# Side-chain changes in a minibinder against FliT

The target was the flagellar protein FliT from Methylogaea oryzae.

Target sequence: MRVAEESALSERVGRVLELSSRALALASGEESGQWEALAEVVAERQSAIESVFALPLVESDFPKVREMAESIRETDAEIFLLVKQKKQSIAQQSVALALGQLARSAYLASENDNL

Starting binder sequence: MSIKKLKEKRNEAKKVLKKLMKAVKKLKKSGGNPEIIEELLEILEEYLEVAQDWAEIFDDFIDDDDDDDDDD

Co-folded model of the target and the binder:
């Protein structure tokens, strides 16, 4: 009598796992618009997570939900590292640009003294 | 108590996702502005931490439910 509920749980968890894998692939790539796409994928994954908890879960379902949670934890830790690396790259580019602008301003000020 | 924490973390994740979707709209309008990409990535970091926290809390909830009989 639980076969339909177990099938729904497996489908919904499977959707979460698929979206987690897709999110990691987007974070690992270098495609145009990858960060917007990643944001949309994790939002869709959150909806899929909520759909799992909309089911009348019992204790025998908990190993499957744990599998989902472990997958999220593992993939999101990897994605977090990739996001942090990208933030650091952007921050380093901003610092290098500011230092170059400061050096140019100092040079130009020195040159102007000679009119 | 653990169920309450689970609900709180799920609600927190949804709040962060609202911020994330606003940043996505800004980024699409800007055509890839690096400052807006950085904003989006900061919010993504926040979401990823909340999602990991939620997953860890669920793991603790299951363990408490299964094997907590030390009081006997």
């Amino acid at each position: 009598m639980r076969v339909a509920e177990e099938s729904a749980l497996s489908e919904r968890v499977g959707r979460v796992l698929e979206l987690s894998s897709r999110a990691l692939a987007l974070a690992s790539g270098e495609e145009s618009g990858q960060w917007e796409a990643l944001a949309e994928v994790v939002a869709e994954r959150q909806s899929a997570i909520e759909s799992v908890f909309a089911l009348p879960l019992v204790e025998s379902d908990f190993p499957k939900v744990r599998e989902m949670a472990e997958s999220i934890r593992e993939t999101d830790a990897e994605i977090f590292l990739l996001v942090k690396q990208k933030k650091q790259s952007i921050a380093q580019q901003s610092v290098a640009l500011a230092l170059g602008q400061l050096a140019r301003s100092a040079y130009l000020a020195s040159e102007n003294d000679n009119l | 108590m653990s169920i309450k924490k689970l609900k709180e973390k799920r609600n927190e994740a949804k709040k962060v996702l609202k911020k994330l979707m606003k940043a996505v709209k800004k980024l699409k309008k800007s055509g890839g502005n690096p400052e807006i990409i950085e904003e989006l990535l900061e919010i993504l970091e926040e979401y990823l931490e909340v999602a990991q926290d939620w997953a860890e809390i669920f793991d603790d909830f299951i363990d408490d439910d299964d094997d907590d009989d030390d009081d006997d």

All structures and binding effects described here were predicted by computation, not measured.

## 1. Mutant F58I

Binder Phe58, in helix 2, lay against target Phe53, Val65 and Arg66. The F58I form was predicted to perform on a par with the running best, the starting design, which was retained. Ile58 kept target Phe53 and exchanged the others for Ala69, suggesting that this site did not require an aromatic ring.

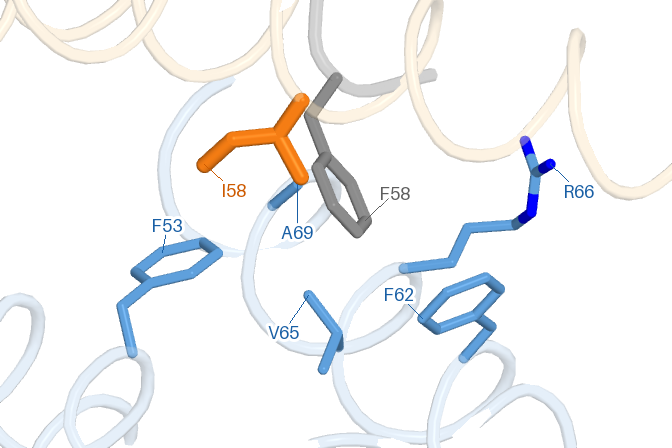
F58I (old side chain gray, new orange) with target Phe53, Val65, Arg66 and Ala69 (blue). Here and below, any dashes link polar atoms that lie close in one sampled model; the text counts only contacts that most of the models share.

## 2. Mutant R10A/Y47L/Q52M

Binder Arg10, in helix 1, formed a salt bridge with target Glu50. In helix 2, Tyr47 touched target Val42 and hydrogen-bonded to Gln46, while Gln52 met target Arg73, Asp76 and Ala77. The prediction flagged a possible affinity loss. Ala10 only grazed target Glu50, Leu47 kept just Val42, and Met52 just Asp76. The lost polar bonds were plausible causes, though no change was isolated.

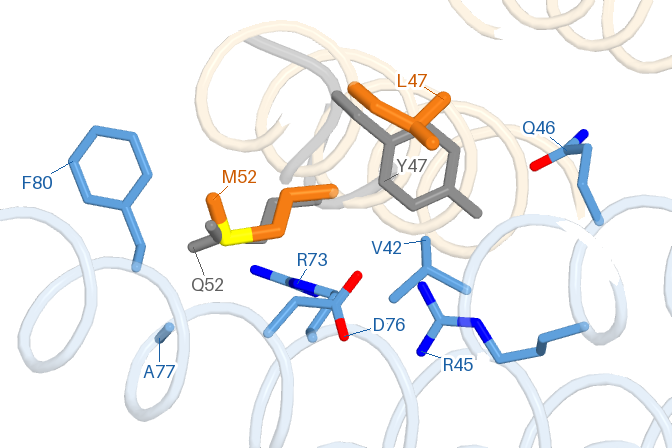
Y47L and Q52M with target Val42, Gln46, Arg73, Asp76 and Ala77.

## 3. Mutant V24R

Binder Val24, in helix 1, rested on target Glu36. Compared with the running best, V24R produced far looser predicted binding. No reliable bound arrangement emerged. Despite the acidic neighbor, the long, charged arginine may not have fitted where a compact hydrophobic residue had sat.

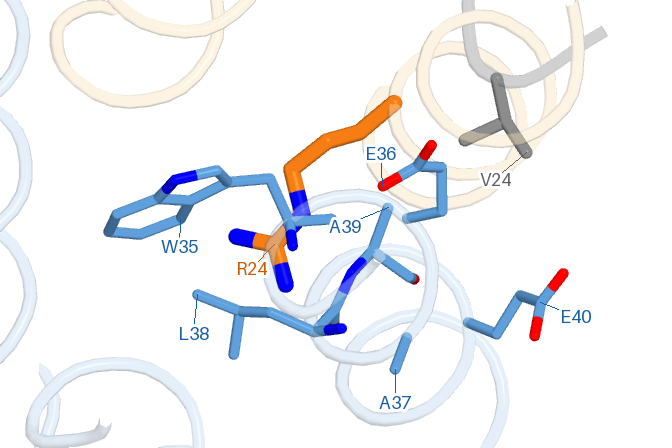
V24R, overlaid on the earlier design's pose, with target Trp35, Glu36, Ala39 and Glu40.

## 4. Mutant L20N/L40M/D59F

Binder Leu20 (helix 1) touched target Ala39, and Leu40 (helix 2) target Trp35. Binder Asp59 formed salt bridges with target Arg66 and Arg73, though close to the like-charged Glu70. This variant performed far worse than the running best in the prediction. Asn20 nearly lost target Ala39, Met40 added Glu36, and Phe59 lay across Arg66, Ala69, Glu70 and Arg73. The added packing perhaps could not offset the lost salt bridges and a polar residue at a hydrophobic site.

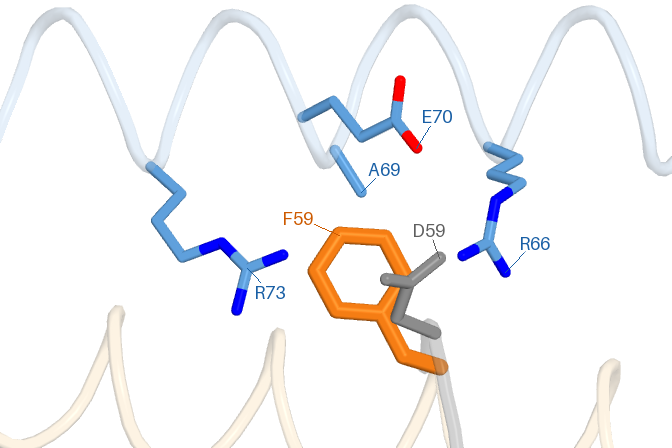
D59F with target Arg66, Ala69, Glu70 and Arg73.

## 5. Mutant L41V

Binder Leu41, in helix 2, nestled among target Trp35, Val83, Lys86 and Lys87. The predicted effect of L41V on binding was strongly unfavorable. Val41 reached only target Trp35 and Lys87. Shorter and less suited to a helix, valine probably left this pocket underfilled.

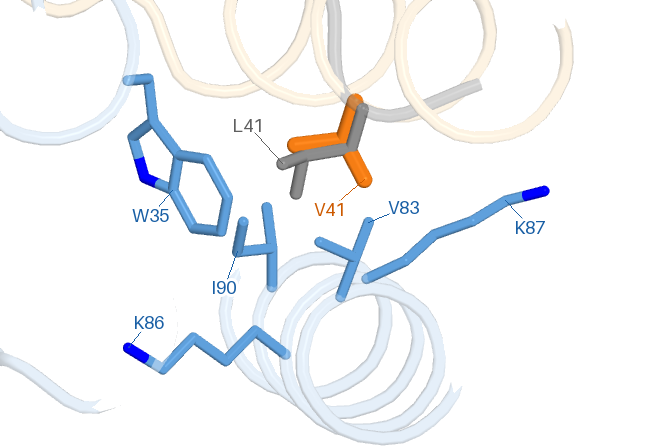
L41V with target Trp35, Val83, Lys86 and Lys87.

## 6. Mutant E49M

Binder Glu49, in helix 2, leaned on target Phe80. E49M was predicted to leave binding essentially unchanged and was not kept. Met49 made the same contact, suggesting that neither charge nor added hydrophobicity mattered much there.

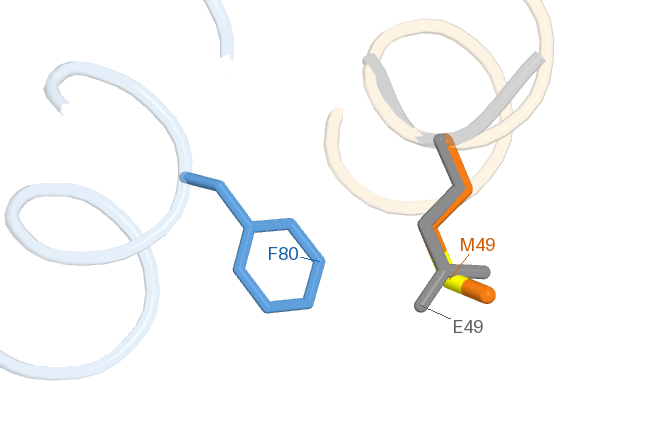
E49M with target Phe80.

## 7. Mutant V24I/L27F/L40D

Binder Val24 and Leu27 both contacted target Glu36, and binder Leu40 contacted target Trp35. This form was predicted to perform far worse than the running best. The model found no dependable binding position. Extra bulk beside target Glu36, or a carboxylate against Trp35, could have been responsible.

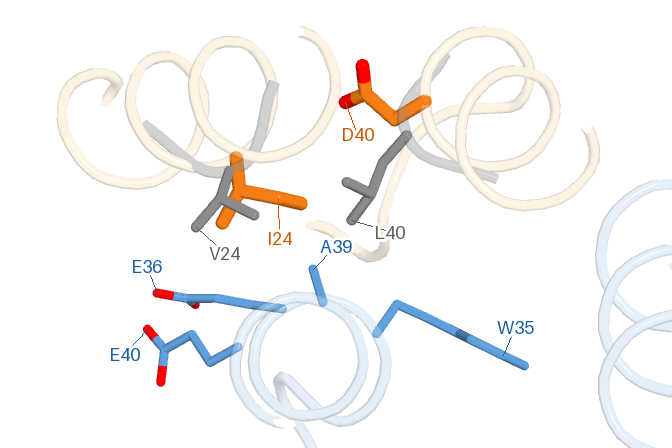
V24I and L40D with target Trp35, Glu36, Ala39 and Glu40.

## 8. Mutant L17R/P34Q/L41F

Binder Leu17 (helix 1) touched target Ala43 and Gln46, Pro34 (helix 2) grazed target Ile90, and Leu41 filled the pocket beside target Trp35. A large possible affinity loss was flagged by the prediction. Arg17 kept its partners and hydrogen-bonded to the target Ala43 backbone, Gln34 remained peripheral, and Phe41 additionally reached target Ile90. Although binder Met21 lost target Ala39 and binder Ile37 lost target Ile90, the contacts did not explain so large a drop.

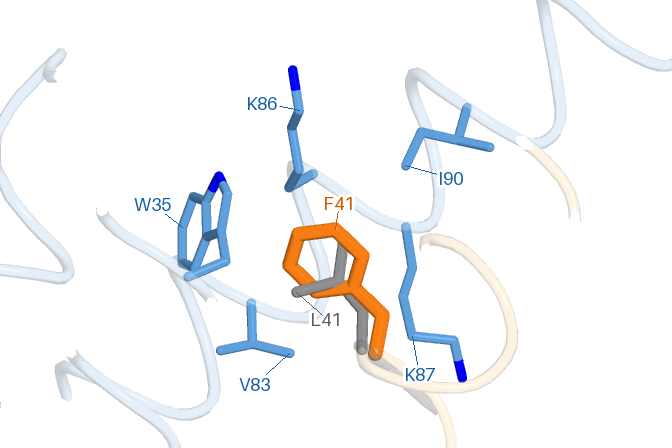
L41F with target Trp35, Val83, Lys86, Lys87 and Ile90.

## 9. Mutant A13P/M21V/L44W

In binder helix 1, Ala13 brushed target Gln46 and Met21 covered target Ala39 and Ala43; in helix 2, Leu44 touched target Leu38. Together, the changes gave far looser computed binding than the running best. Trp44 added target Val42 and Val83, but Val21 made no lasting contact, and binder Lys28 lost its salt bridge to target Glu40. Proline may also have distorted helix 1, or tryptophan crowded the interface.

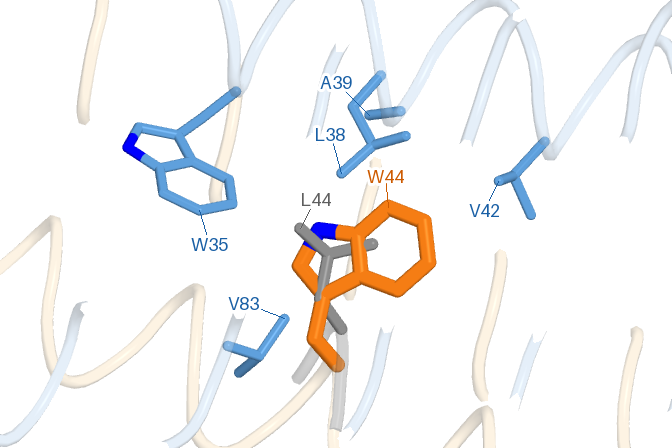
L44W with target Leu38, Val42 and Val83.

## 10. Mutant R10Y/M21L/K28H

Binder Arg10 and Lys28 formed salt bridges with target Glu50 and Glu40, respectively; Lys28 also touched target Glu36, and Met21 target Ala39 and Ala43. The variant was predicted to perform worse than the running best. Tyr10 hydrogen-bonded to target Glu50, Leu21 kept only Ala43, and His28 scarcely reached Glu36 or Glu40. Removing positive charge opposite these glutamates was a likely contributor.

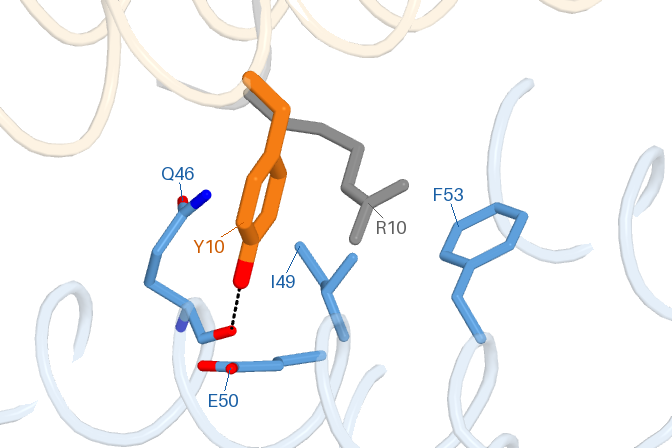
R10Y with target Gln46 and Glu50.

## 11. Mutant A55M

Binder Ala55, in helix 2, faced target Ala69 and Arg73. The computed effect of A55M was favorable, and this mutant became the running best. Met55 kept both partners and extended to target Ile72. Nearby, binder Trp54 traded target Ala69 for Gln46, and binder Gln52 lost target Asp76 and Ala77. The flexible hydrophobic chain probably filled space that alanine had left open.

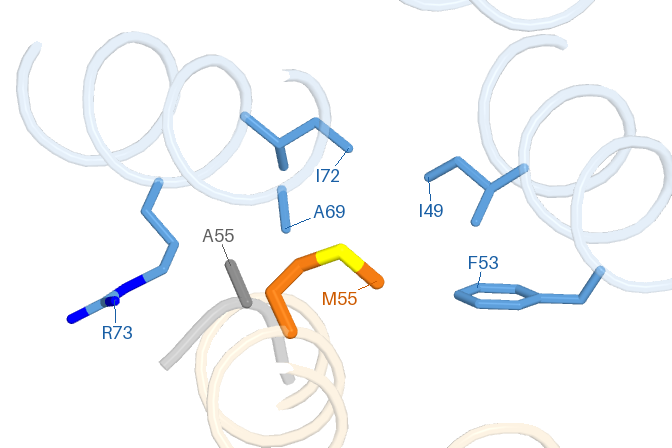
A55M with target Ala69, Ile72 and Arg73.

## 12. Mutant R10Q

In the running best, now carrying A55M, binder Arg10 lay against target Glu50. R10Q was predicted to yield a poorer binder. Gln10 held no stable contact, and binder Lys14 also lost its packing against target Glu50. As in the earlier replacements here, arginine's reach and positive charge seemed to be missed.

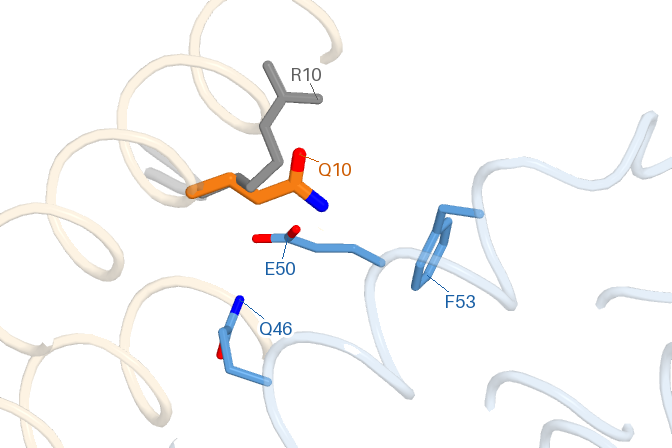
R10Q with target Gln46, Glu50 and Phe53.

## 13. Mutant K19R

Binder Lys19, in helix 1, had no persistent target contact. The K19R form was expected to perform on a par with the running best and was not adopted. Arg19 likewise stayed clear of the target, so this charge-preserving change probably had little to influence.

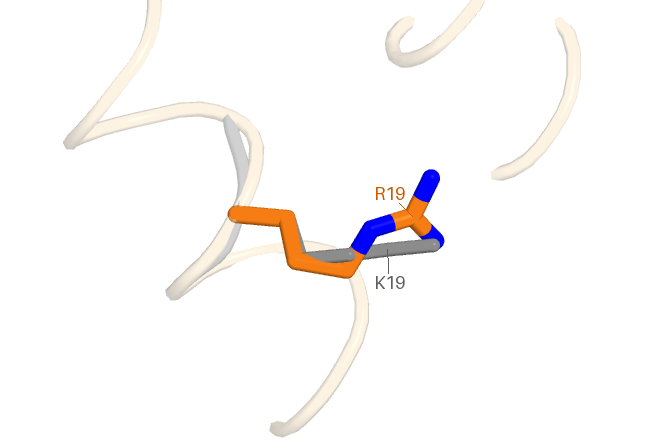
K19R, with no target residue near enough to be drawn.

## 14. Mutant R10A/A13I/V24L

Binder Arg10 touched target Glu50, Ala13 skimmed target Gln46, and Val24 met target Glu36. The prediction flagged a possible large loss of affinity. No trustworthy complex was obtained. The causes could not be separated, but every mutant that enlarged binder Val24 had failed to dock convincingly, hinting at limited room there.

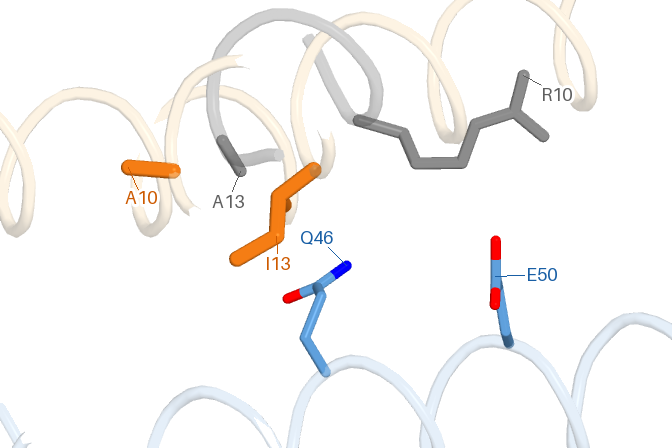
R10A and A13I with target Gln46 and Glu50.

## 15. Mutant L27I/L41D/I62V

Binder Leu27 touched target Glu36; Leu41 sat among target Trp35, Val83, Lys86 and Lys87; and Ile62, in helix 2, met target Phe62 and Arg66. Relative to the running best, these changes produced far looser modelled binding. The binder could not be placed with confidence. Burying aspartate at position 41 was the chief suspect, despite the nearby target lysines, though it was not tested alone.

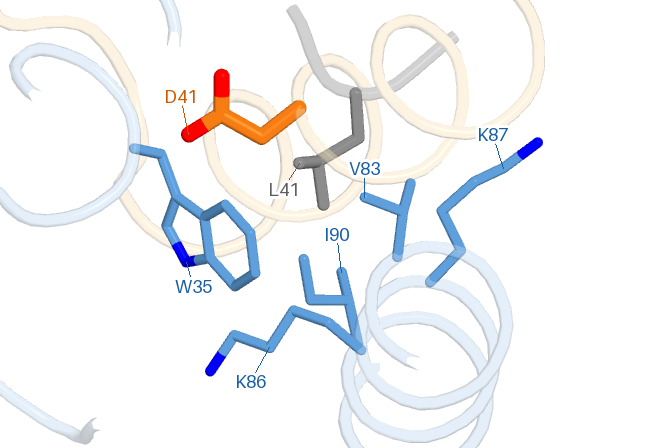
L41D, overlaid on the earlier design's pose, with target Trp35, Val83, Lys86 and Lys87.

## 16. Mutant I37L/E38M/F58I

In binder helix 2, Ile37 touched target Trp35 and Ile90, Glu38 only grazed target Ile90, and Phe58 lay on target Phe53 and Val65. This variant was predicted to perform better than the running best and replaced it. Leu37 kept the same partners, Met38 spread over target Lys87, Ile90 and Ala91, and Ile58 retained only Phe53. Since F58I alone had been neutral in the starting design, the new hydrophobic packing of Met38 was a plausible source of the gain, but it was not isolated.

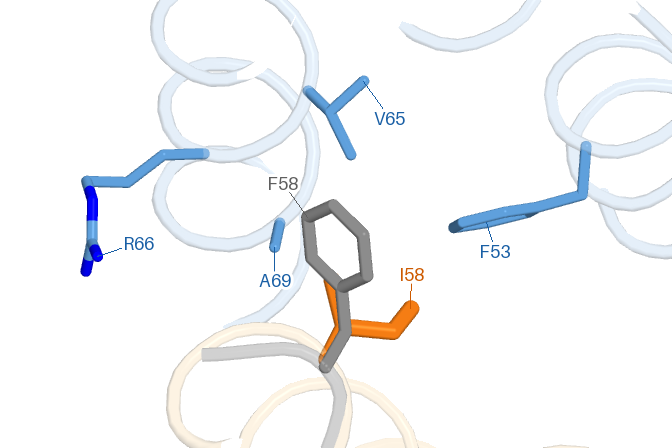
F58I with target Phe53, Val65, Arg66 and Ala69.

## Final design and target preferences

The best design carried I37L/E38M/A55M/F58I. It was predicted to bind better than the starting design, with a confidently modelled interface.

Final binder sequence: MSIKKLKEKRNEAKKVLKKLMKAVKKLKKSGGNPEILMELLEILEEYLEVAQDWMEIIDDFIDDDDDDDDDD

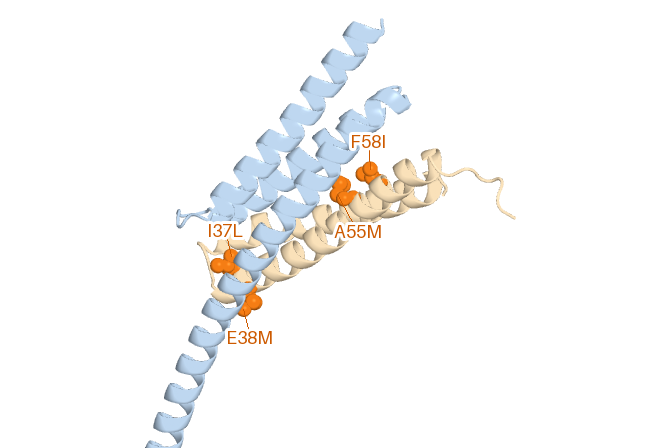
The final complex (target pale blue, binder pale orange), with side chains differing from the start as orange spheres.

The predictions favored hydrophobic side chains of suitable size along binder helix 2: leucine at 41 against target Trp35 and Val83, and methionine at 55 against target Ala69 and Ile72. Leu37 and Met38 near target Ile90 were favored as part of a combination. On helix 1, the predictions favored a compact valine at 24 and arginine at 10, opposite target Glu50.

Evidence from combined changes also supported keeping binder Leu17, Leu20, Met21, Leu40 and Leu44 for packing, Tyr47 for its hydrogen bond to target Gln46, Lys28 opposite target Glu40, and Asp59 between target Arg66 and Arg73. Binder positions 19, 49 and 58 tolerated the replacements tried.

The predictions disfavored shortening binder Leu41, enlarging Val24 and neutralizing Arg10. Less certainly, they argued against charged or polar residues at hydrophobic sites and proline within helix 1. Additional contacts did not by themselves ensure better predicted binding.